# Side-chain changes in a minibinder against an HNH endonuclease

The target was an HNH endonuclease.

Target sequence: MIDIALKKLCRCGKVIDYNKRMCDECKNKYDKSKKESYKEYKKNRKDNREQKFYSSKEWIPVRDMVRRKYNNICLYSYYVNKEIKYCNVMHHIIELKENWDKRLDIDNLIPLSDKVHKIVHRAYDRSAKDKKEMQELLRELKRKYEKEFGTNLKS

Starting minibinder sequence: WNADTVDEFIDDVFNDDDSISMLKVALRRLIKNKIKISRDKLERIERILKENGSPSARKALEELKKYAREFR

The two are predicted to dock like this:
Amino acid sequence: MIDIALKKLCRCGKVIDYNKRMCDECKNKYDKSKKESYKEYKKNRKDNREQKFYSSKEWIPVRDMVRRKYNNICLYSYYVNKEIKYCNVMHHIIELKENWDKRLDIDNLIPLSDKVHKIVHRAYDRSAKDKKEMQELLRELKRKYEKEFGTNLKS
Amino acid sequence: WNADTVDEFIDDVFNDDDSISMLKVALRRLIKNKIKISRDKLERIERILKENGSPSARKALEELKKYAREFR
């Protein structure tokens, strides 16, 4: 009759029971590493969906149509700064990460310059109040332009 | 509206569809606010629009001619 408990070495060199895969210290490192890898995977998957969207056959015609609707100008620059600037960016007023279903909604799109886009994102990041106020301002700029230049609706 | 801000845009206009679309907005602003720009700049814009020749450029040229009646 054999009563000997079998032992083996963990990769780190500690003596452990034969039935264990690793010592407690290595297990904690493995579990922490696995948790961090899953978090990074989720982030990268979300970023990939947005990258694929911005080059998609669904997005490009909608972006170009809204750009033409507003004559290629940054609406914020036009009404707030009183200058005519090119729209480098089509901004989602409600961001993709916030509501994916509004990604092609024309009412959720506004043409902005790169400089203004940074201003808008700073306001979004400052507070929920500043974000809400900026979102309402951007919607008002669209209404002002449509009232001033609404010929596209009647042509 | 400040004449300098529209004037800066006029300096940047190129013979491409995006610039011509933006130029229509600029011309409406010049007319509406009675903003005066130099004759040299008006002549440059006229050349760009004539060289382009698209329907959009022809419409912008008609707006430019309306504005030019007030040019000194």

All structures and binding outcomes described here were computed predictions rather than measurements.

## Mutant 1

T5I+S21F+M22F+R29S was predicted to bind far worse than the starting design, which remained the incumbent. Originally, binder Thr5, Ser21 and Arg29 hydrogen-bonded to the target's Lys82 backbone, Asn71 and Tyr78, respectively. Arg29 also formed a salt bridge with target Glu148, while binder Met22 lay against target Asn72, Ile73, Lys85 and Tyr86. The mutant could not be placed reliably. Lost polar bonds and crowding by two rigid rings were both plausible causes.

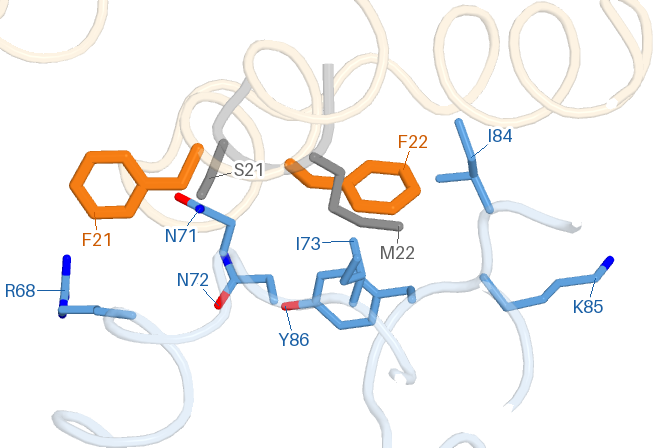
M22F and S21F near target Asn71, Asn72, Ile73 and Tyr86, with old side chains in gray, new ones in orange and target residues in blue. Each close-up shows one of several predicted models, with close polar atoms joined by dashes; the text follows the consensus of the predictions, so the two can differ.

## Mutant 2

W1Y+D18L+S21H+R28S came out far behind in the prediction. In the incumbent, Trp1 rested on target Tyr78, Lys82, Glu83 and Ile84, binder Asp18 hydrogen-bonded to target Asn72 and Tyr86, and binder Arg28 leaned on target Phe149. Leucine could not have supplied the aspartate's hydrogen bonds, but with four changes and no dependable model of the complex, the loss could not be assigned to one position.

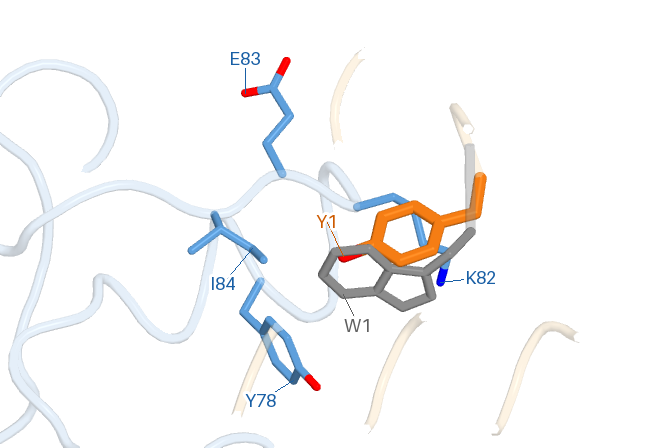
W1Y beside target Tyr78, Lys82, Glu83 and Ile84.

## Mutant 3

W1I+R28M was expected to reduce affinity greatly. Binder Ile1 still reached target Tyr78 and Ile84 but no longer touched Lys82 or Glu83, whereas binder Met28 preserved the contact with target Phe149. A new hydrogen bond from binder Ser21 to the target's Asn71 backbone did not compensate. The contacts pointed to loss of the broad tryptophan ring, although removing the arginine's charge may also have mattered.

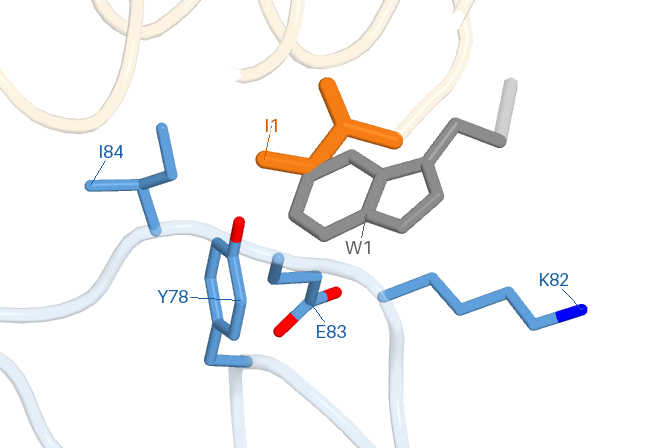
W1I with target Tyr78, Lys82, Glu83 and Ile84.

## Mutant 4

F9A+S21V+K24E+K32M was much less likely to bind, by the model. In the incumbent, Phe9 packed against target Ile84 and binder Lys32 paired with target Glu148, while binder Lys24 only grazed target Asn71. The changes removed an aromatic ring, the hydroxyl of binder Ser21 and two positive charges. Any of these could have contributed, and the mutant's position on the target was too uncertain to interpret.

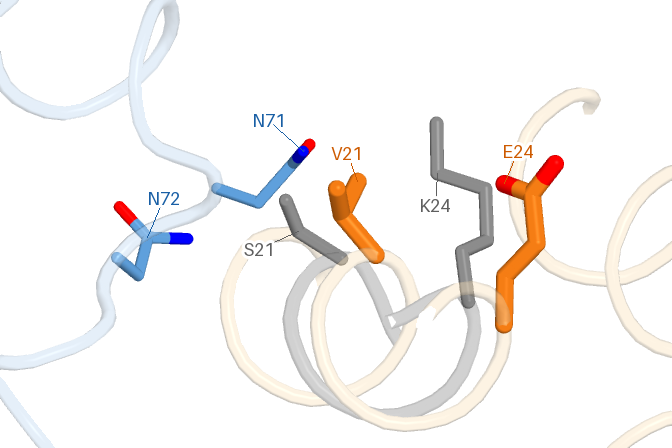
S21V and K24E near target Asn71 and Asn72, with the mutant superimposed on the earlier design's pose.

## Mutant 5

W1Y+F9L+R29I+K32R was predicted to be strongly deleterious, so the starting design stayed in place. No trustworthy binding arrangement emerged. Isoleucine at binder position 29 could reproduce neither the hydrogen bond to target Tyr78 nor the salt bridge to Glu148, and smaller side chains at binder positions 1 and 9 may have loosened the packing around target Ile84.

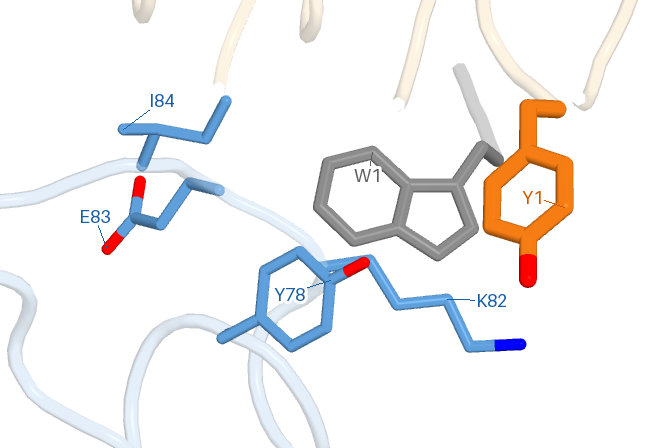
W1Y against target Tyr78, Lys82, Glu83 and Ile84, with the mutant overlaid on the earlier design's pose.

## Mutant 6

D18E+R28H was predicted to bind better and became the incumbent. Binder Glu18, one methylene longer than aspartate, still lay against target Asn72 and Tyr86 but hydrogen-bonded only to the latter. Binder Ser21 now bonded to target Asn72 and to the backbone of Asn71 instead of its side chain. Binder His28 retained target Phe149 and added packing and a hydrogen bond with Glu148. Either rearrangement could have produced the gain.

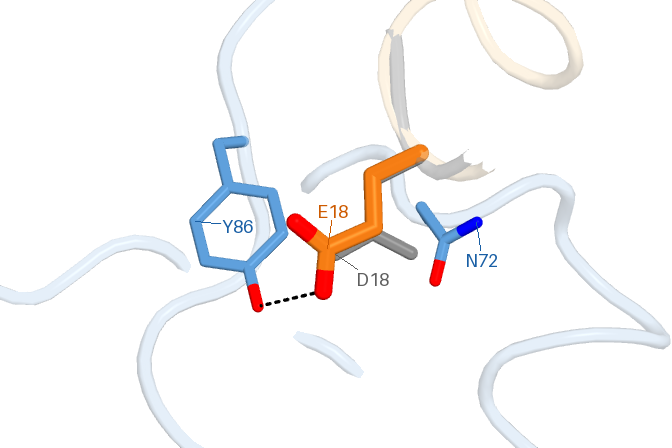
D18E beside target Asn72 and Tyr86.

## Mutant 7

E8K was predicted to be neutral and was not retained. Neither glutamate nor lysine at this position in the binder's first helix made a lasting contact with the target, which probably explained why reversing the charge mattered so little. Binder Arg29 gained packing against target Tyr78, with no evident benefit.

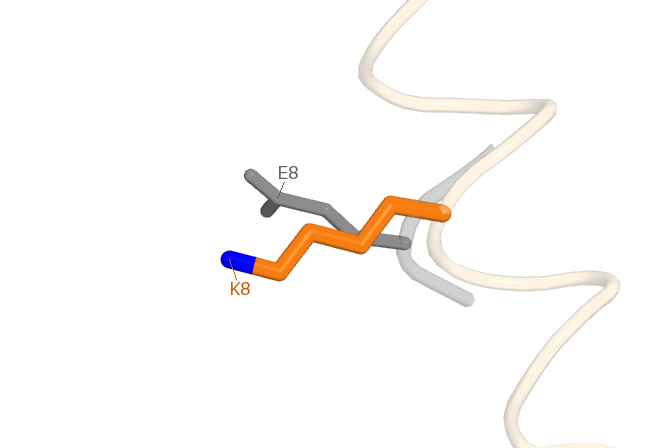
E8K, with no target residue near enough to be drawn.

## Mutant 8

With F9M+E18I+S21D+V25A, the design fell far behind the incumbent in the prediction. Three changes lay along the binder's second helix, where Glu18 and Ser21 had supplied hydrogen bonds and Val25 had nestled against target Asn71, Ile73 and Tyr78. Isoleucine offered no polar side chain, aspartate introduced a charge and alanine filled less space. Because the mutant found no convincing pose, these remained possible explanations only.

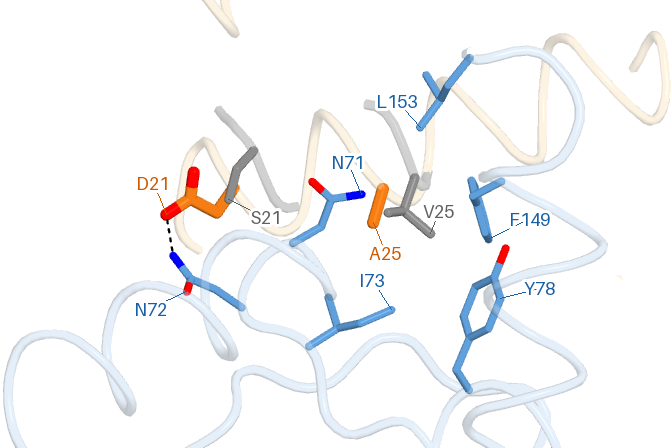
V25A and S21D near target Asn71, Asn72, Ile73, Tyr78 and Phe149.

## Mutant 9

K24Y was expected to enhance affinity and was carried forward with D18E+R28H. Whereas binder Lys24 had merely brushed target Asn71, Tyr24 packed against target Phe149. An aromatic ring presumably covered this hydrophobic side chain better than a flexible, charged lysine could. The gain came despite loss of the hydrogen bond between binder Thr5 and the target's Lys82 backbone.

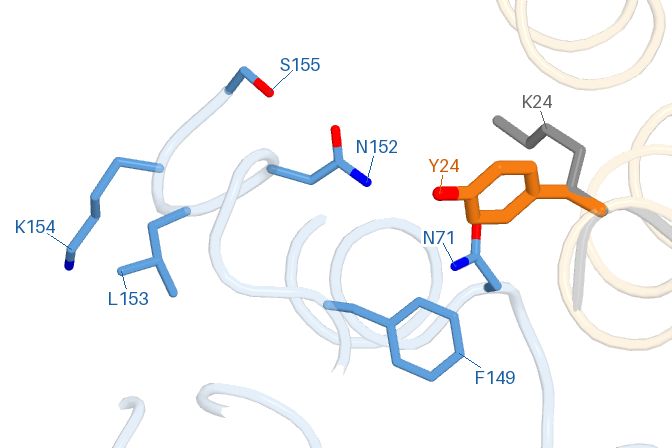
K24Y with target Asn71, Phe149, Asn152 and Leu153.

## Mutant 10

W1F was predicted to bind worse than the new incumbent. Phenylalanine at the binder's N-terminus touched the same target residues as tryptophan had, namely Tyr78, Lys82, Glu83 and Ile84. The contacts therefore did not explain the decline, although the smaller ring may have covered the same patch less completely.

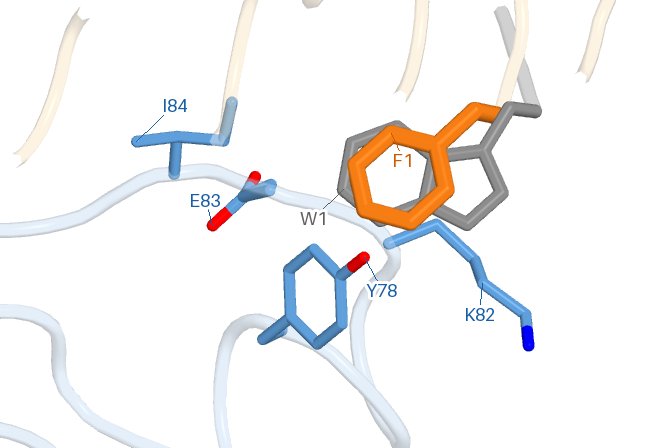
W1F against target Tyr78, Lys82, Glu83 and Ile84.

## Mutant 11

By the model, T5N+S21H was far less likely to bind. Binder Asn5 exchanged packing on target Glu83 for a hydrogen bond to the Lys82 backbone. Binder His21 touched target Arg68, Asn71 and Asn72 but lacked the serine's hydrogen bonds, and binder Glu18 lost its packing on Asn72. A new salt bridge between binder Asp17 and target Arg68 did not rescue the mutant. Histidine may have been too bulky for this polar site, though its effect was not isolated.

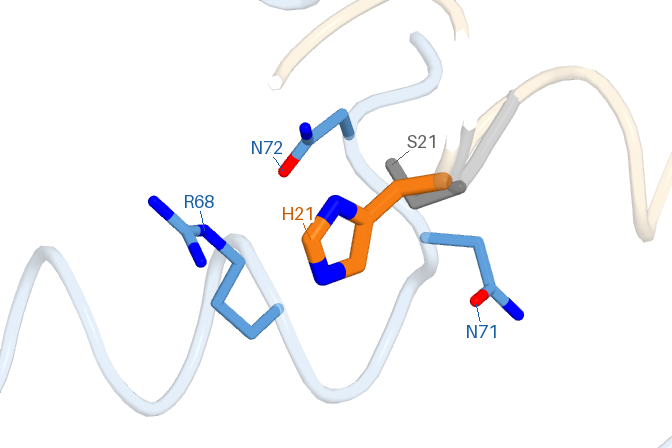
S21H beside target Arg68, Asn71 and Asn72.

## Mutant 12

Y24E+R29Q was predicted to be highly deleterious. Binder Glu24 hydrogen-bonded to target Asn71 but gave up the tyrosine's contact with target Phe149. Binder Gln29 kept a hydrogen bond to target Tyr78 yet, being uncharged, lost the salt bridge to Glu148. The added hydrogen bonds, including one from binder Glu18 to target Tyr86, were apparently a poor exchange for aromatic packing and charge pairing.

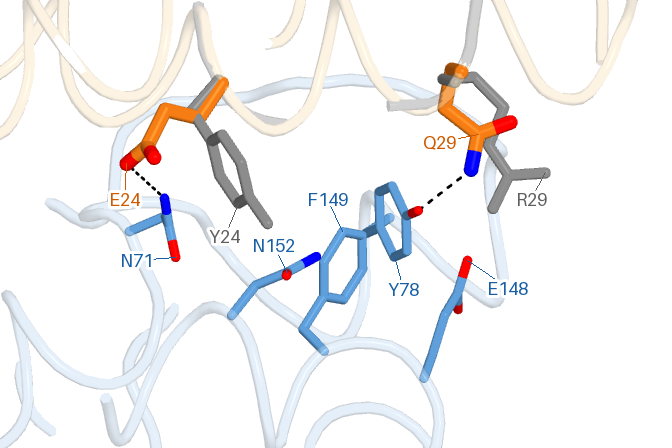
R29Q and Y24E with target Asn71, Tyr78, Glu148 and Phe149.

## Mutant 13

H28R came out level with the incumbent in the prediction, and histidine stayed. The restored binder arginine still packed against target Phe149 and hydrogen-bonded to the backbone of Glu148 rather than its side chain. The two residues thus seemed interchangeable here, which hinted that D18E had mattered more in mutant 6, although binder Tyr24 had been absent then.

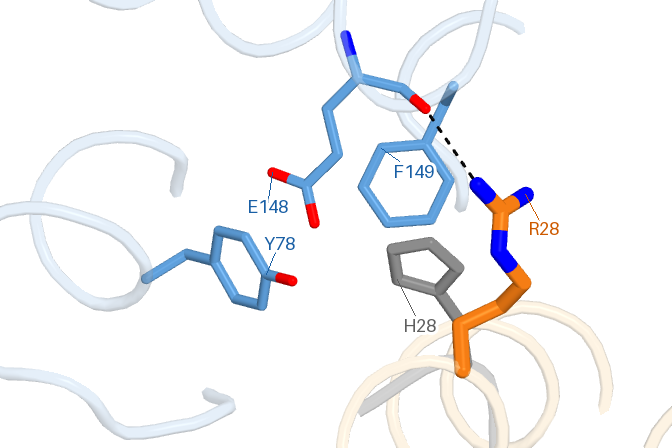
H28R near target Tyr78, Glu148 and Phe149.

## Mutant 14

Y24P+V25I was expected to reduce affinity. The larger binder Ile25 kept the valine's partners and also reached target Tyr145 and Phe149. Binder Pro24, however, lost Phe149 and scarcely met target Asn71, while binder Ser21 lost its hold on Asn71. Proline, which lacks a backbone amide hydrogen, may have distorted the second helix, so the merit of isoleucine alone remained unknown.

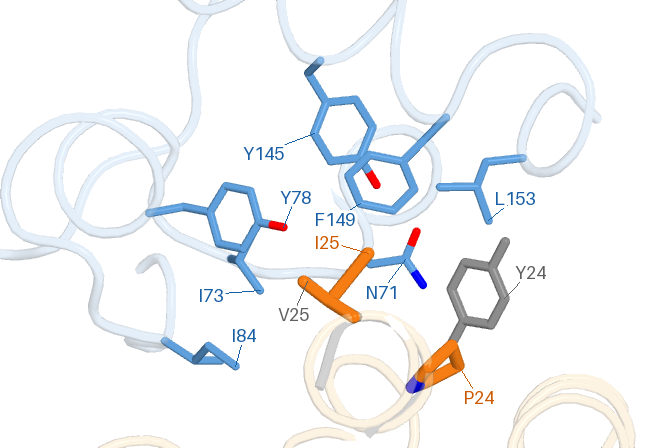
V25I and Y24P among target Asn71, Ile73, Tyr78, Tyr145 and Phe149.

## Mutant 15

The single change W1M was predicted to bind far worse. Of the target patch that tryptophan had covered, binder Met1 touched only Lys82. Elsewhere, binder Val25 lost target Ile73, and binder Arg29 lost its salt bridge to target Glu148 and bonded to the backbone of Tyr78 instead of its side chain. Together with the milder decline for phenylalanine, this suggested that a broad aromatic ring helped seat the whole binder.

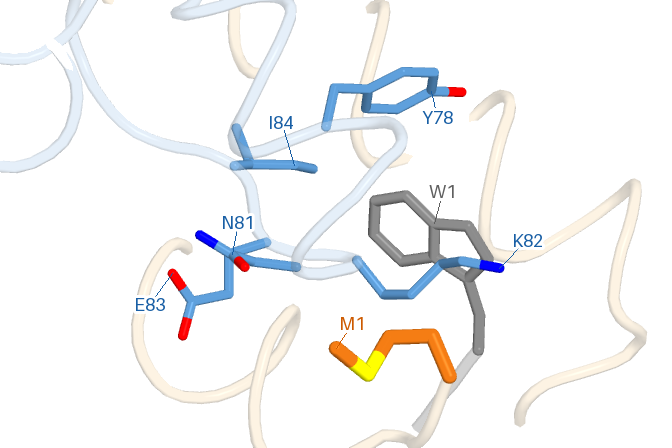
W1M with target Tyr78, Asn81, Lys82, Glu83 and Ile84.

## Mutant 16

The prediction put W1V+F9M far behind the incumbent. Binder Val1 reached only target Lys82, while binder Met9 maintained the contact with target Ile84. Binder Thr5 came away from target Glu83, and the salt bridge between binder Arg29 and target Glu148 disappeared again. The resemblance to W1M implicated position 1, without clearing F9M.

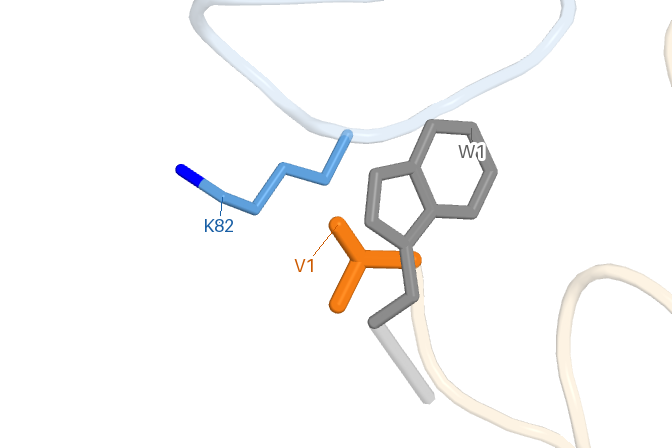
W1V beside target Lys82, with the old binder superimposed on the new pose.

## Mutant 17

V6I+H28R+E51S+K59R was predicted to be beneficial, and all four changes entered the incumbent. In the binder's fourth helix, Lys59 had hardly touched target Asn152, whereas Arg59 hydrogen-bonded to target Asn71. Binder Arg28 engaged target Phe149 and the Glu148 backbone, as in mutant 13, while binder positions 6 and 51 made no persistent target contact before or after. Since H28R alone had been neutral, the longer reach of Arg59 was a plausible explanation, but indirect effects of V6I or E51S could not be excluded.

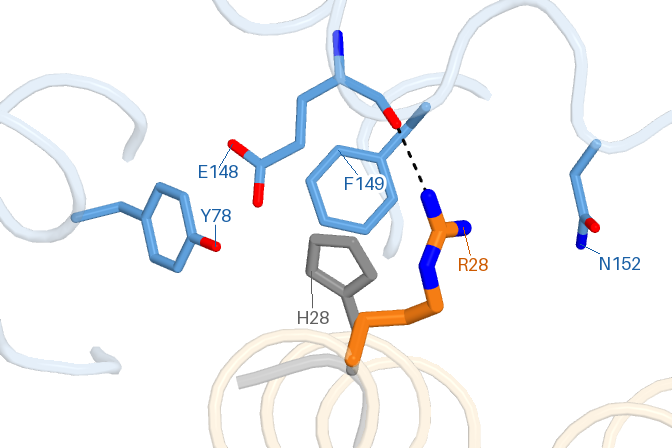
H28R with target Tyr78, Glu148, Phe149 and Asn152.

## Mutant 18

Y24K+R28Y was expected to reduce affinity sharply. Binder Lys24 lay against target Leu153 instead of Phe149, although binder Tyr28 touched Phe149 and hydrogen-bonded to target Glu148. Binder Val25 also lost Phe149, and binder Arg59 lost its bond to target Asn71. A salt bridge from binder Lys32 to Glu148 did not make up the difference. Undoing K24Y probably contributed, but the share due to R28Y was unresolved.

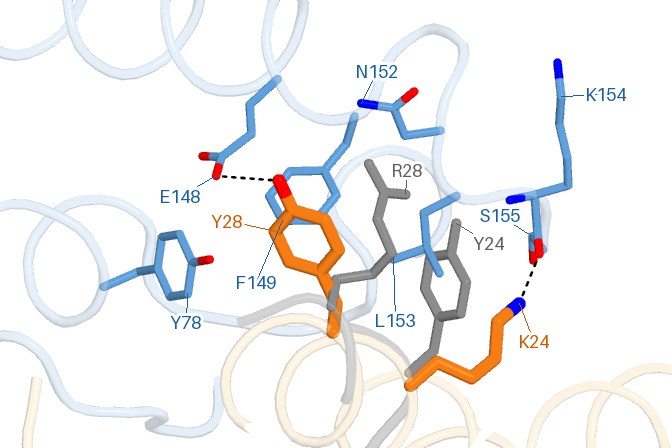
R28Y and Y24K near target Tyr78, Glu148, Phe149 and Leu153.

## Mutant 19

R29H was less likely to bind, by the model, and was not adopted. Binder His29 preserved the hydrogen bond to target Tyr78 but not the salt bridge to Glu148. Binder Lys32 paired with that glutamate instead, and binder Ile6 gained contact with target Ile84, yet these did not suffice. The shorter, largely neutral histidine seemed unable to serve both of the arginine's partners.

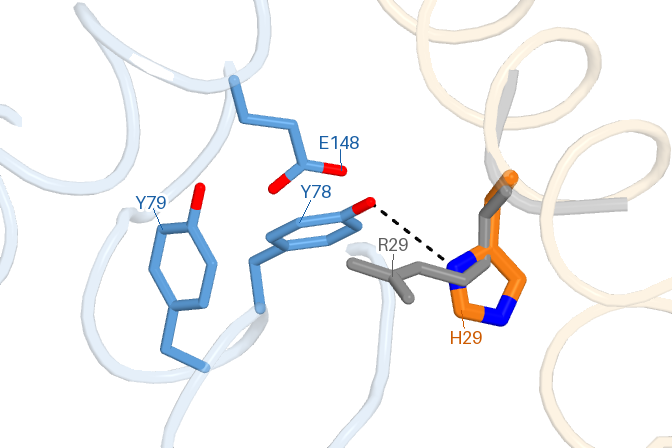
R29H beside target Tyr78, Tyr79 and Glu148.

## The final design and the target's preferences

The best design overall was mutant 17, which was predicted to bind far better than the starting design. It carried V6I+D18E+K24Y+E51S+K59R, position 28 having returned to arginine, and its interface was modelled with confidence.

Final sequence: WNADTIDEFIDDVFNDDESISMLYVALRRLIKNKIKISRDKLERIERILKSNGSPSARRALEELKKYAREFR

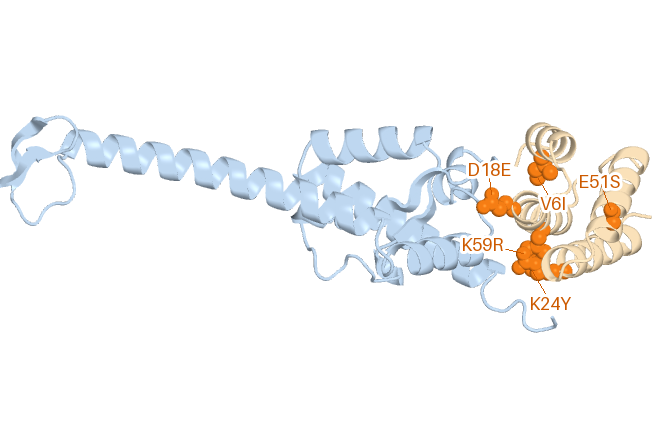
The whole final complex, with the target in pale blue, the binder in pale orange and side chains differing from the start as orange spheres.

The predictions favored a binder with aromatic cover on two target patches. Tryptophan at binder position 1 spanned target Tyr78, Lys82, Glu83 and Ile84, and tyrosine at binder position 24 covered target Phe149. They also favored a long, positive arginine at binder position 29, linking target Tyr78 and Glu148. Single changes supported all three preferences, and showed that position 28 accepted arginine or histidine.

Evidence elsewhere came from combined changes and was less certain. Around target Asn71, Asn72 and Tyr86, the favored binder presented polar side chains: a small Ser21, a far-reaching Arg59 and an acidic Glu18, which in the final model also formed a salt bridge with target Arg67. Binder Phe9, Met22 and Val25 supplied hydrophobic packing around target Ile73 and Ile84, while binder Thr5 bonded to the target's Lys82 backbone.

The predictions argued against shrinking binder Trp1, removing the ring of Tyr24 or neutralizing Arg29. More tentatively, they disfavored bulky or charged replacements for Ser21, nonpolar residues at position 18 and proline within the second helix.